Client: The target is bacterial leucine--tRNA ligase: MLNECGLPEYEEKYLTRNIVTYVVQVNGKIRGKLEVPIDINPENLQTKALEIENVQRFLQGLNIKKIIVVPGKMVSIAAGK

The starting minibinder is: SPLNVSPEDMSEVLDQLAEHSERARRVVRLVRAGRTREALRLIREVIADLGPGEEDQRVLLDAVYMSVASN

Modelled complex:
């Protein structure tokens, strides 16, 4: 049984909320992590990665050349002057 | 390659990996030469030797391994 209060009739909804951890790297160095649903839209994932304070710190003064999403693993940001 | 990682994107990941160590540079050369089985073997060996302060390199090696192994 699922809990002391009886069986929740809402168990099936849990299957849509698998959470995965993405590592966010800037120029090959980890600058943040994200906990997001496995089915996150890649554009939303990139937006969340860019909003991380530590990522912003290491991008200061740099131009983003490329953002690479490796599904289920990482967002890699290549940046330079 | 898993889910639309373009050859150009993987090339950038490889460039970033090559900056980490001499053995990582060897992995990159093997991948680019199409020597897939050798690359996969070396990746496993390098990962096994990594220490706690080398997570940056491990994450890149994992990504390359997954891409190369998936074709």
């Amino acid at each position: 049984m699922l809990n002391e209060c009886g069986l929740p009739e809402y168990e099936e909804k849990y299957l849509t909320r698998n959470i995965v951890t993405y590592v966010v790297q800037v120029n090959g160095k980890i600058r943040g992590k994200l906990e997001v649903p496995i089915d996150i839209n890649p554009e939303n994932l990139q937006t969340k990665a860019l909003e991380i304070e530590n990522v912003q710190r290491f991008l200061q003064g740099l131009n983003i050349k490329k953002i690479i999403v490796v599904p289920g693993k990482m967002v890699s940001i290549a940046a330079g002057k | 390659s898993p889910l639309n990682v373009s050859p150009e994107d993987m090339s950038e990941v490889l460039d970033q990996l090559a900056e980490h160590s001499e053995r990582a540079r060897r992995v990159v050369r093997l991948v680019r030469a199409g020597r897939t089985r050798e690359a996969l073997r070396l990746i496993r060996e390098v990962i096994a030797d990594l220490g706690p302060g080398e997570e940056d390199q491990r994450v890149l090696l994992d990504a390359v391994y997954m891409s190369v192994a998936s074709n």

Consultant: All structures and binding effects discussed here are computed predictions, not measurements.

Client: What does tryptophan in place of the binder's Asp56 do?

Consultant: Asp56 touches target Lys29 and forms backbone-mediated hydrogen bonds with Gln25 and Ile30. The modelled interaction gets weaker. No reliable pose emerges, but the bulky ring probably cannot fit this polar site.

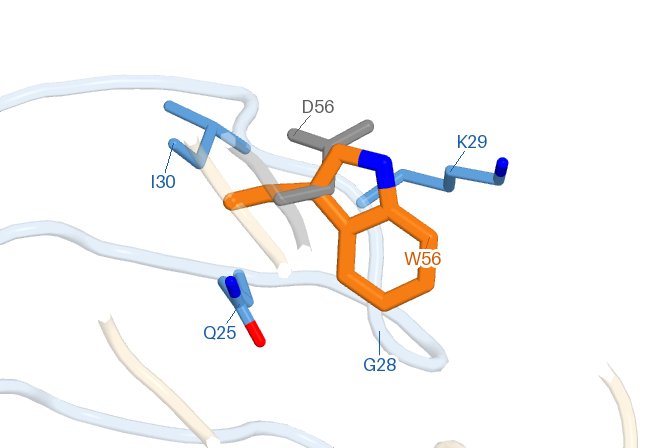
Tryptophan (orange) in place of Asp56 (gray), overlaid on the earlier pose, with target Gln25, Lys29 and Ile30 (blue). These views use one predicted model apiece and draw its polar contacts as dashes; the text follows the consensus of the predictions, so the two can differ.

Client: And alanine in place of Glu55?

Consultant: Glu55 lies against target Ile30 and forms a salt bridge with Lys33. Predicted affinity decreases. The binder docks differently, with alanine just grazing target Asn27 and Ala78, perhaps because it is too short to hold Ile30.

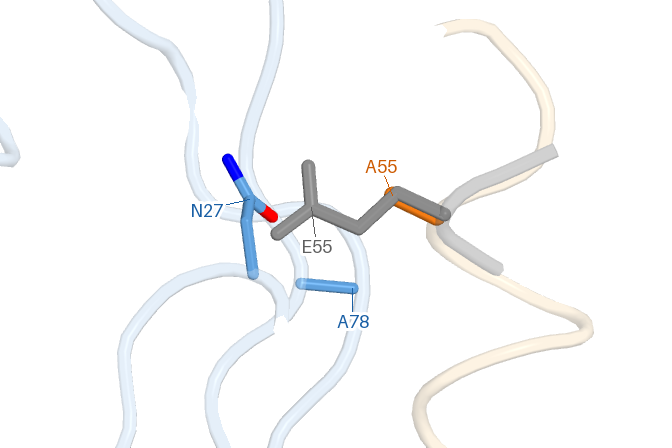
Alanine in place of Glu55, with the old binder overlaid on the new pose, near target Asn27 and Ala78.

Client: Glutamate in place of Gln16?

Consultant: Gln16 contacts target Asn27 and Gly28 and hydrogen-bonds to Ser76. This mutation is predicted to be very damaging. The binder's placement becomes uncertain; since the shape hardly changes, negative charge is the likely problem.

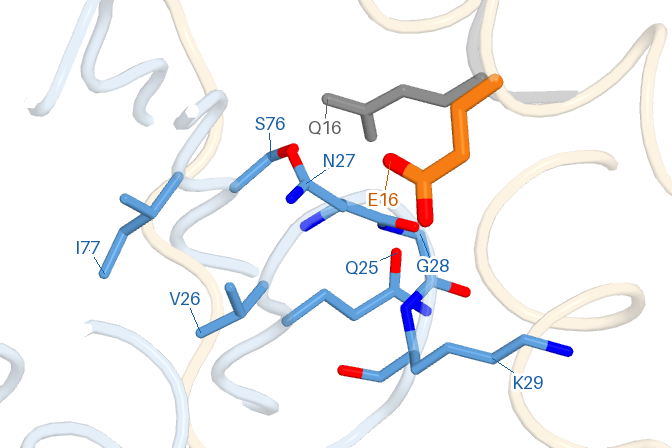
Glutamate in place of Gln16, overlaid on the earlier pose, with target Asn27, Gly28 and Ser76.

Client: What about isoleucine in place of Glu12?

Consultant: Glu12 rests on target Ile68 and Ala78. The modelled interaction gets much stronger, and this mutant becomes the running best. Isoleucine contacts target Lys66 and Ile68, whose hydrocarbon portions probably prefer a nonpolar neighbor.

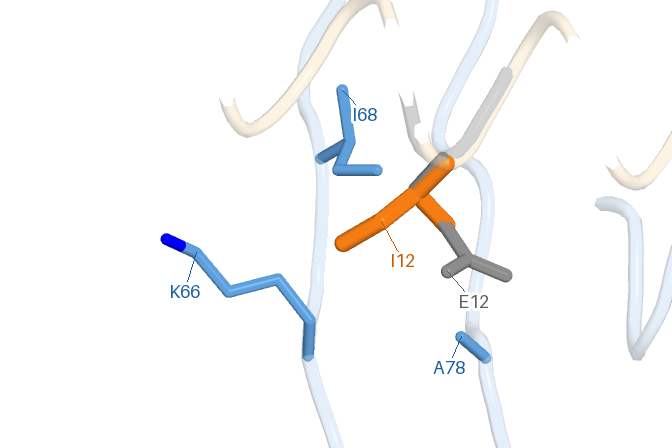
Isoleucine in place of Glu12, with target Lys66, Ile68 and Ala78.

Client: Phenylalanine in place of His20?

Consultant: His20 hydrogen-bonds to the backbone of target Gly28 and touches Lys29. The change is computed to be unfavorable. Although binder Leu3 gains contact with target Pro71, phenylalanine only brushes Gly28 and Lys29, suggesting that the lost hydrogen bond matters.

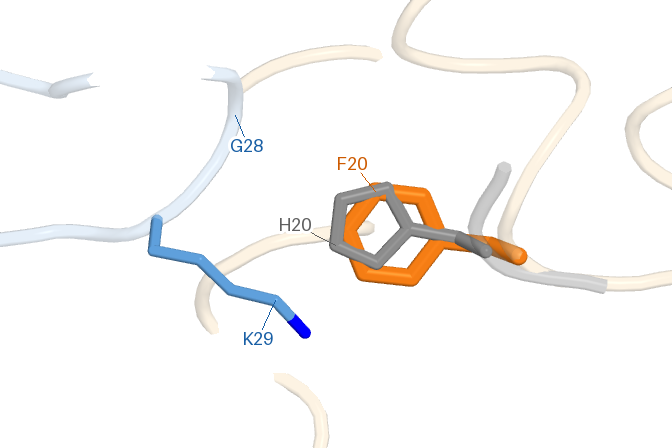
Phenylalanine in place of His20, with target Gly28 and Lys29.

Client: How does glutamate in place of Asp62 fare?

Consultant: Asp62 has a salt bridge with target Lys73. Predicted affinity increases, giving a new running best. Glutamate keeps the bridge and also nestles against the lysine, probably thanks to its extra methylene.

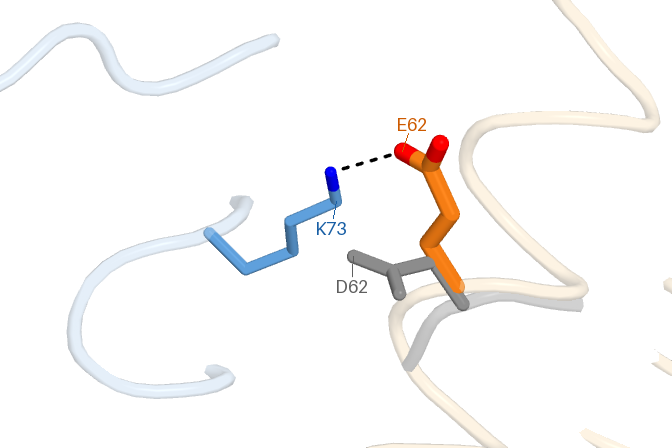
Glutamate in place of Asp62, with target Lys73.

Client: Leucine in place of Val13, together with isoleucine in place of Ser67?

Consultant: Val13 contacts target Ile68 and Met74, while Ser67 scarcely reaches target Val70. The pair is predicted to strengthen binding and joins the running best. Leu13 touches Ile68 and Ile67 covers Val70, though binder Val5, Glu8 and Leu60 lose interactions with target Val70, Lys66 and Gln25, respectively. Added nonpolar surface may help, but neither mutation can be credited alone.

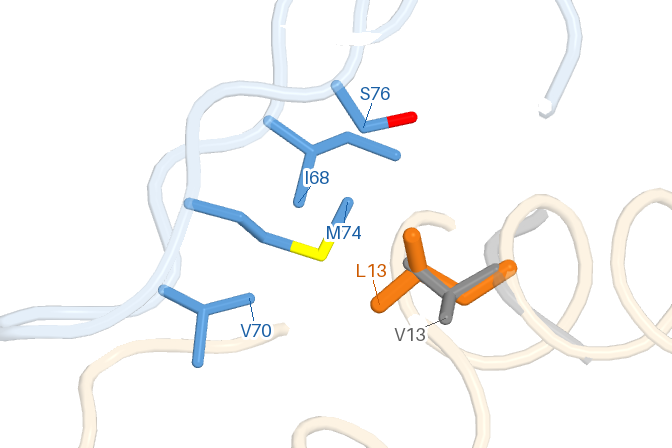
Leucine in place of Val13, with target Ile68, Val70 and Met74.

Client: Methionine in place of Glu8?

Consultant: Glu8 now only skims target Lys66. Predicted affinity is about the same, so the running best stands. Methionine lies against that lysine, apparently adding little.

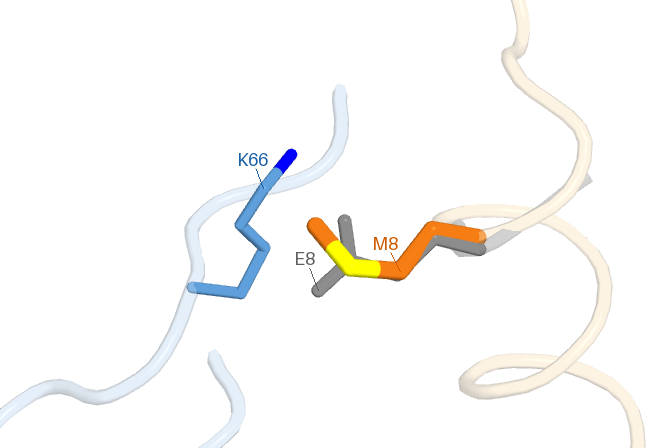
Methionine in place of Glu8, with target Lys66.

Client: And tyrosine in place of His20, which meets target Gly28 and Lys29?

Consultant: It is predicted to be tolerated, but is not kept. Tyrosine preserves the hydrogen bond to Gly28 while losing Lys29, and binder Leu60 leaves target Met74. The contrast with phenylalanine suggests that a hydrogen-bond donor is what counts.

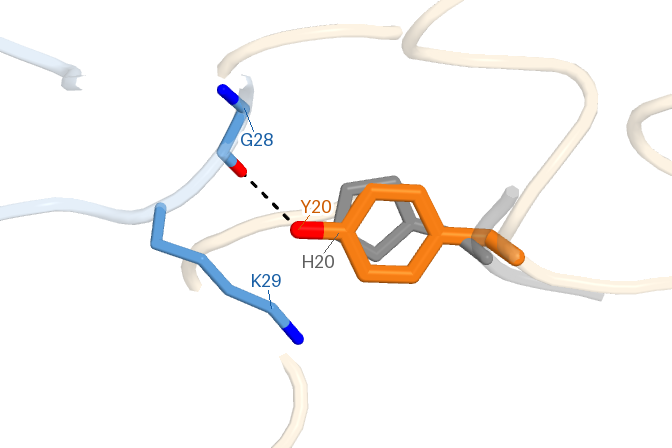
Tyrosine in place of His20, with target Gly28 and Lys29.

Client: Threonine in place of Asp9?

Consultant: Asp9 forms a salt bridge with target Lys66 and touches Ile68. Predicted affinity decreases sharply. Threonine retains only the Ile68 contact, so the missing charge pair is the likely cause, even though binder Glu55 regains its bridge to target Lys33.

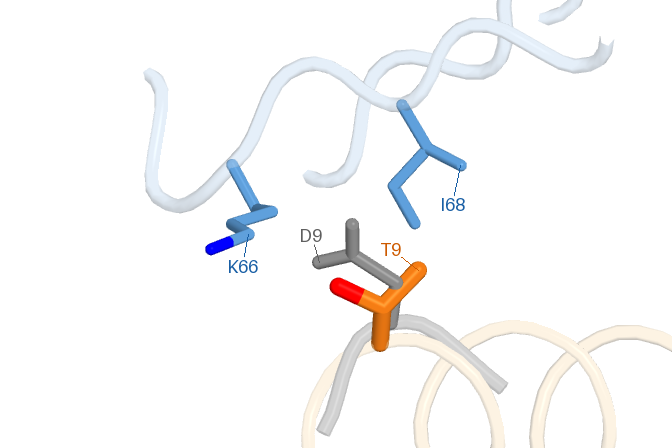
Threonine in place of Asp9, with target Lys66 and Ile68.

Client: What about leucine in place of Ala63?

Consultant: Ala63 sits against target Val70 and Met74. The mutation is predicted to weaken binding. Leucine also reaches target Lys73, while binder Glu62 loses its hold on that lysine, which suggests crowding. Binder Leu3 leaves target Pro71 too, and a restored bridge from binder Glu8 to target Lys66 does not compensate.

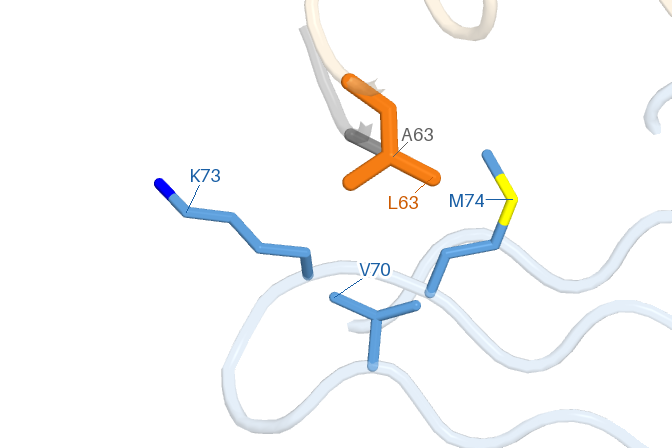
Leucine in place of Ala63, with target Val70, Lys73 and Met74.

Client: Isoleucine in place of Asp9, plus aspartate in place of His20?

Consultant: Asp9 engages target Lys66 and Ile68, and His20 engages target Gly28 and Lys29. The combination is computed to be highly unfavorable, with no dependable pose. Removing both a charge partner and a hydrogen-bond donor could explain it, but their effects cannot be separated.

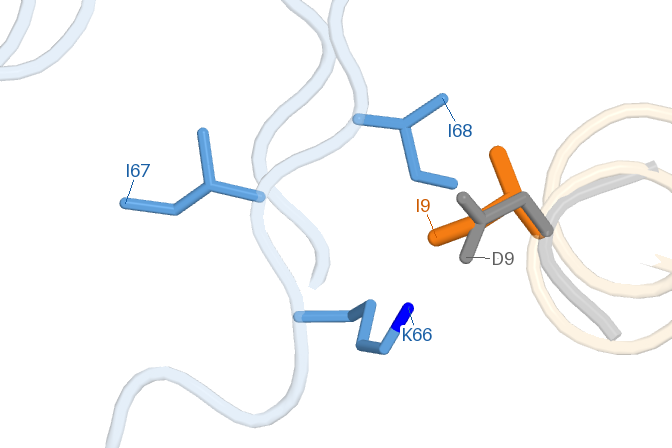
Isoleucine in place of Asp9, overlaid on the earlier pose, with target Lys66, Ile67 and Ile68.

Client: Methionine in place of Gln16, which meets target Asn27, Gly28 and Ser76?

Consultant: The modelled interaction hardly changes, and glutamine stays. Methionine keeps Asn27 and Gly28, trading the Ser76 hydrogen bond for contact with target Ala78. An uncharged side chain of similar length seems sufficient.

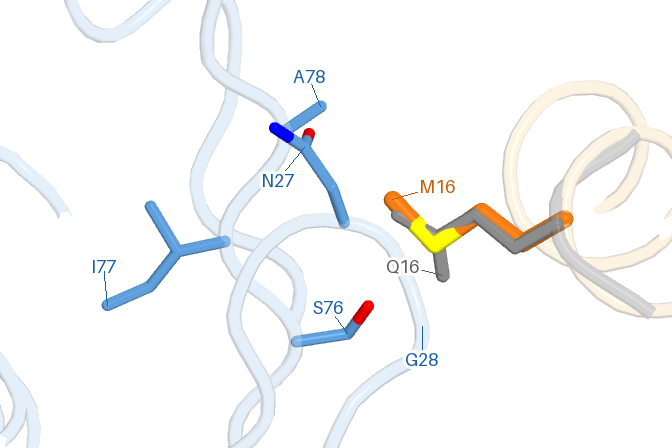
Methionine in place of Gln16, with target Asn27, Gly28, Ser76 and Ala78.

Client: Valine in place of Ile12, which lies on target Lys66 and Ile68?

Consultant: That is computed to be roughly neutral, so isoleucine remains. Valine keeps Ile68, while binder Glu8 picks up contact with Lys66. A smaller nonpolar group apparently serves as well.

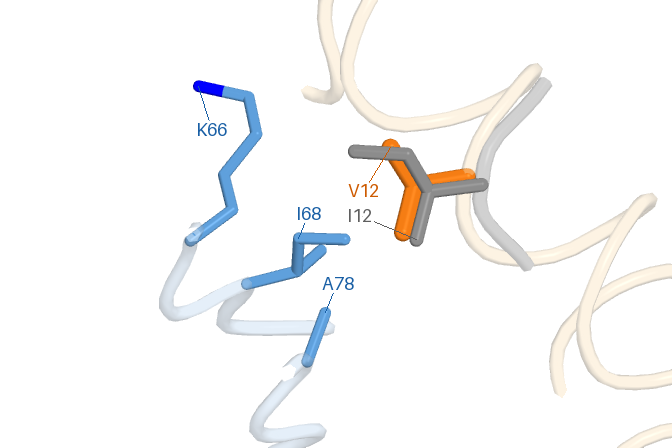
Valine in place of Ile12, with target Lys66, Ile68 and Ala78.

Client: And isoleucine in place of Glu55?

Consultant: In the running best, Glu55 makes only glancing contact with target Ile30. Predicted affinity holds steady, and the mutation is not adopted. Isoleucine settles against Ile30, suggesting that the charge is dispensable here.

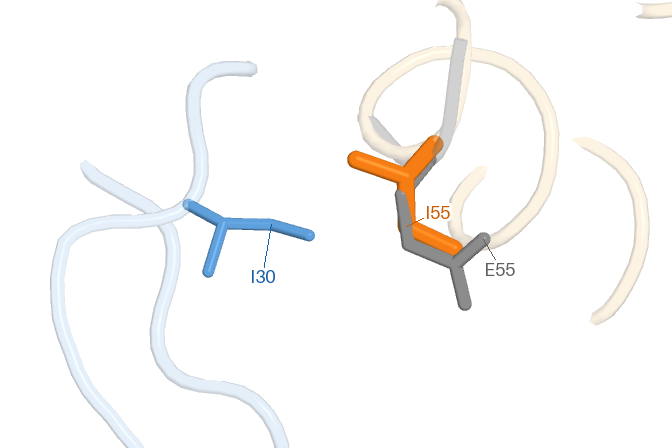
Isoleucine in place of Glu55, with target Ile30.

Client: Tyrosine in place of Leu13, which touches target Ile68?

Consultant: The modelled interaction gets far weaker. Tyrosine adds target Val70, Met74 and Ser76, but binder Gln16 and His20 lose their hydrogen bonds, and binder Leu60 loses Met74. The large ring probably wedges its neighbors away from their partners.

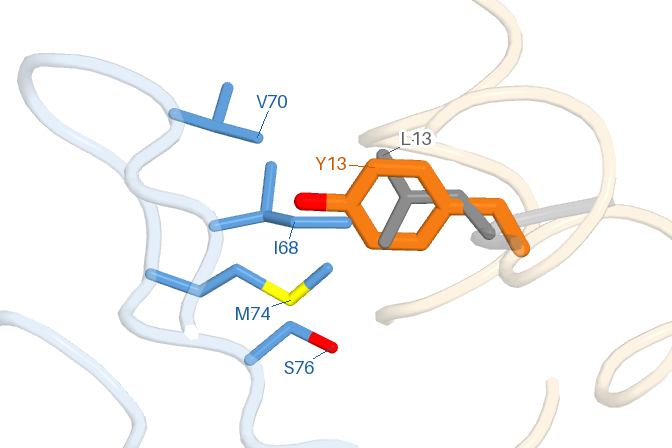
Tyrosine in place of Leu13, with target Ile68, Val70, Met74 and Ser76.

Client: Phenylalanine in place of Asp9, with lysine in place of Ala63?

Consultant: Asp9 meets target Lys66 and Ile68; Ala63 meets target Val70 and Met74. This mutant is predicted to bind much more weakly, and its pose is unresolved. The lost salt bridge, a long positive side chain near target Lys73, or both may be responsible.

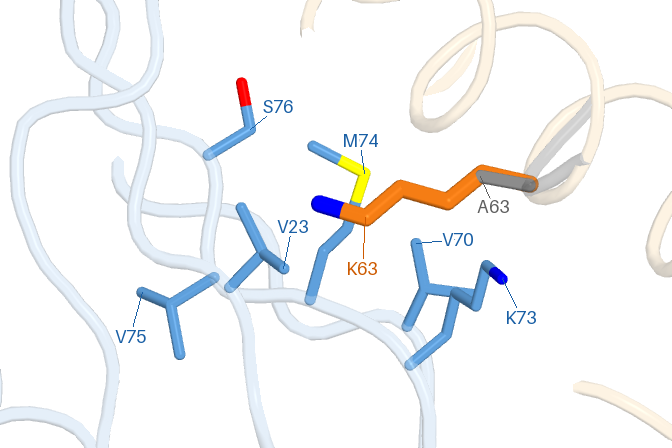
Lysine in place of Ala63, overlaid on the earlier pose, with target Val70, Lys73 and Met74.

Client: Phenylalanine in place of both Val59 and Ala63?

Consultant: Val59 touches target Val23 and Met74, and Ala63 touches target Val70 and Met74. Together the mutations are predicted to be severely damaging. The rings keep those partners, and binder Glu8 and Leu13 gain contacts. However, binder Asp56 loses its hydrogen bond to target Gln25, and binder Leu3 and Glu62 lose packing with target Pro71 and Lys73. Bulk at either site may shift the helix.

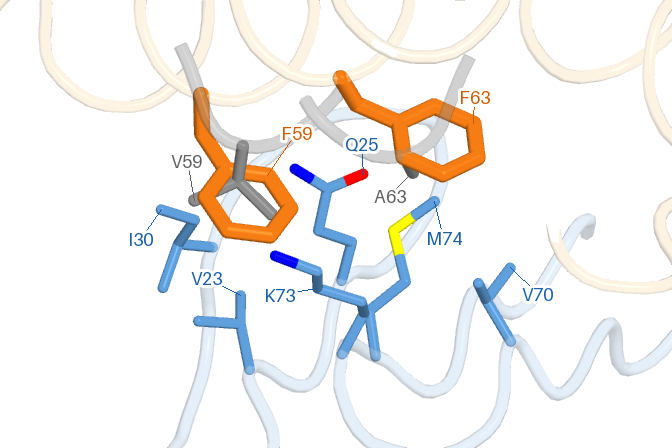
Phenylalanine in place of Val59 and Ala63, with target Val23, Val70 and Met74.

Client: Which design ranks highest overall?

Consultant: The one carrying Ile12, Leu13, Glu62 and Ile67, predicted to bind far more strongly than the start, in a confidently modelled pose: SPLNVSPEDMSILLDQLAEHSERARRVVRLVRAGRTREALRLIREVIADLGPGEEDQRVLLEAVYMIVASN

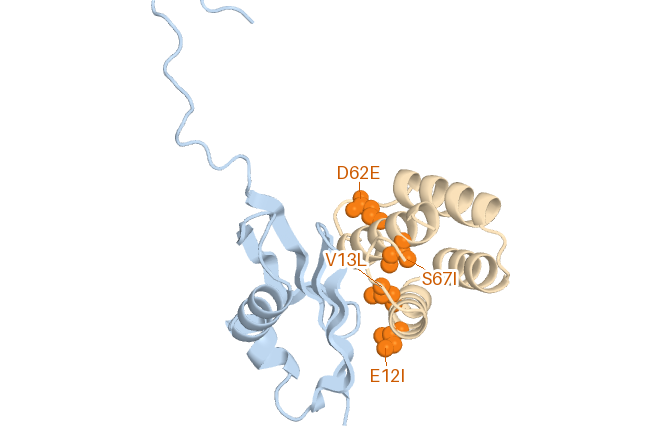
The final complex, with the target pale blue, the binder pale orange and the mutated side chains as orange spheres.

Client: So what does this target want from a binder?

Consultant: The predictions favor moderately sized nonpolar side chains against the target's strands: isoleucine or valine at binder position 12 beside target Ile68, and binder Leu13 and Ile67, assessed only together, on target Ile68 and Val70. Compact binder Val59 and Ala63 suit the surface around target Met74.

They also favor acidic partners for the target's lysines, with Asp9 facing Lys66 and Glu62 facing Lys73. Around the target's Asn27 and Gly28 loop, the binder does best with Asp56 retained, uncharged glutamine or methionine at 16, and a donor such as histidine or tyrosine at 20. Position 8 accepts methionine, and 55 accepts isoleucine, though alanine fares worse.

They argue against removing the charge at 9, adding a negative one at 16, or placing bulky groups at 13, 56 or 63, where extra size can cost existing contacts.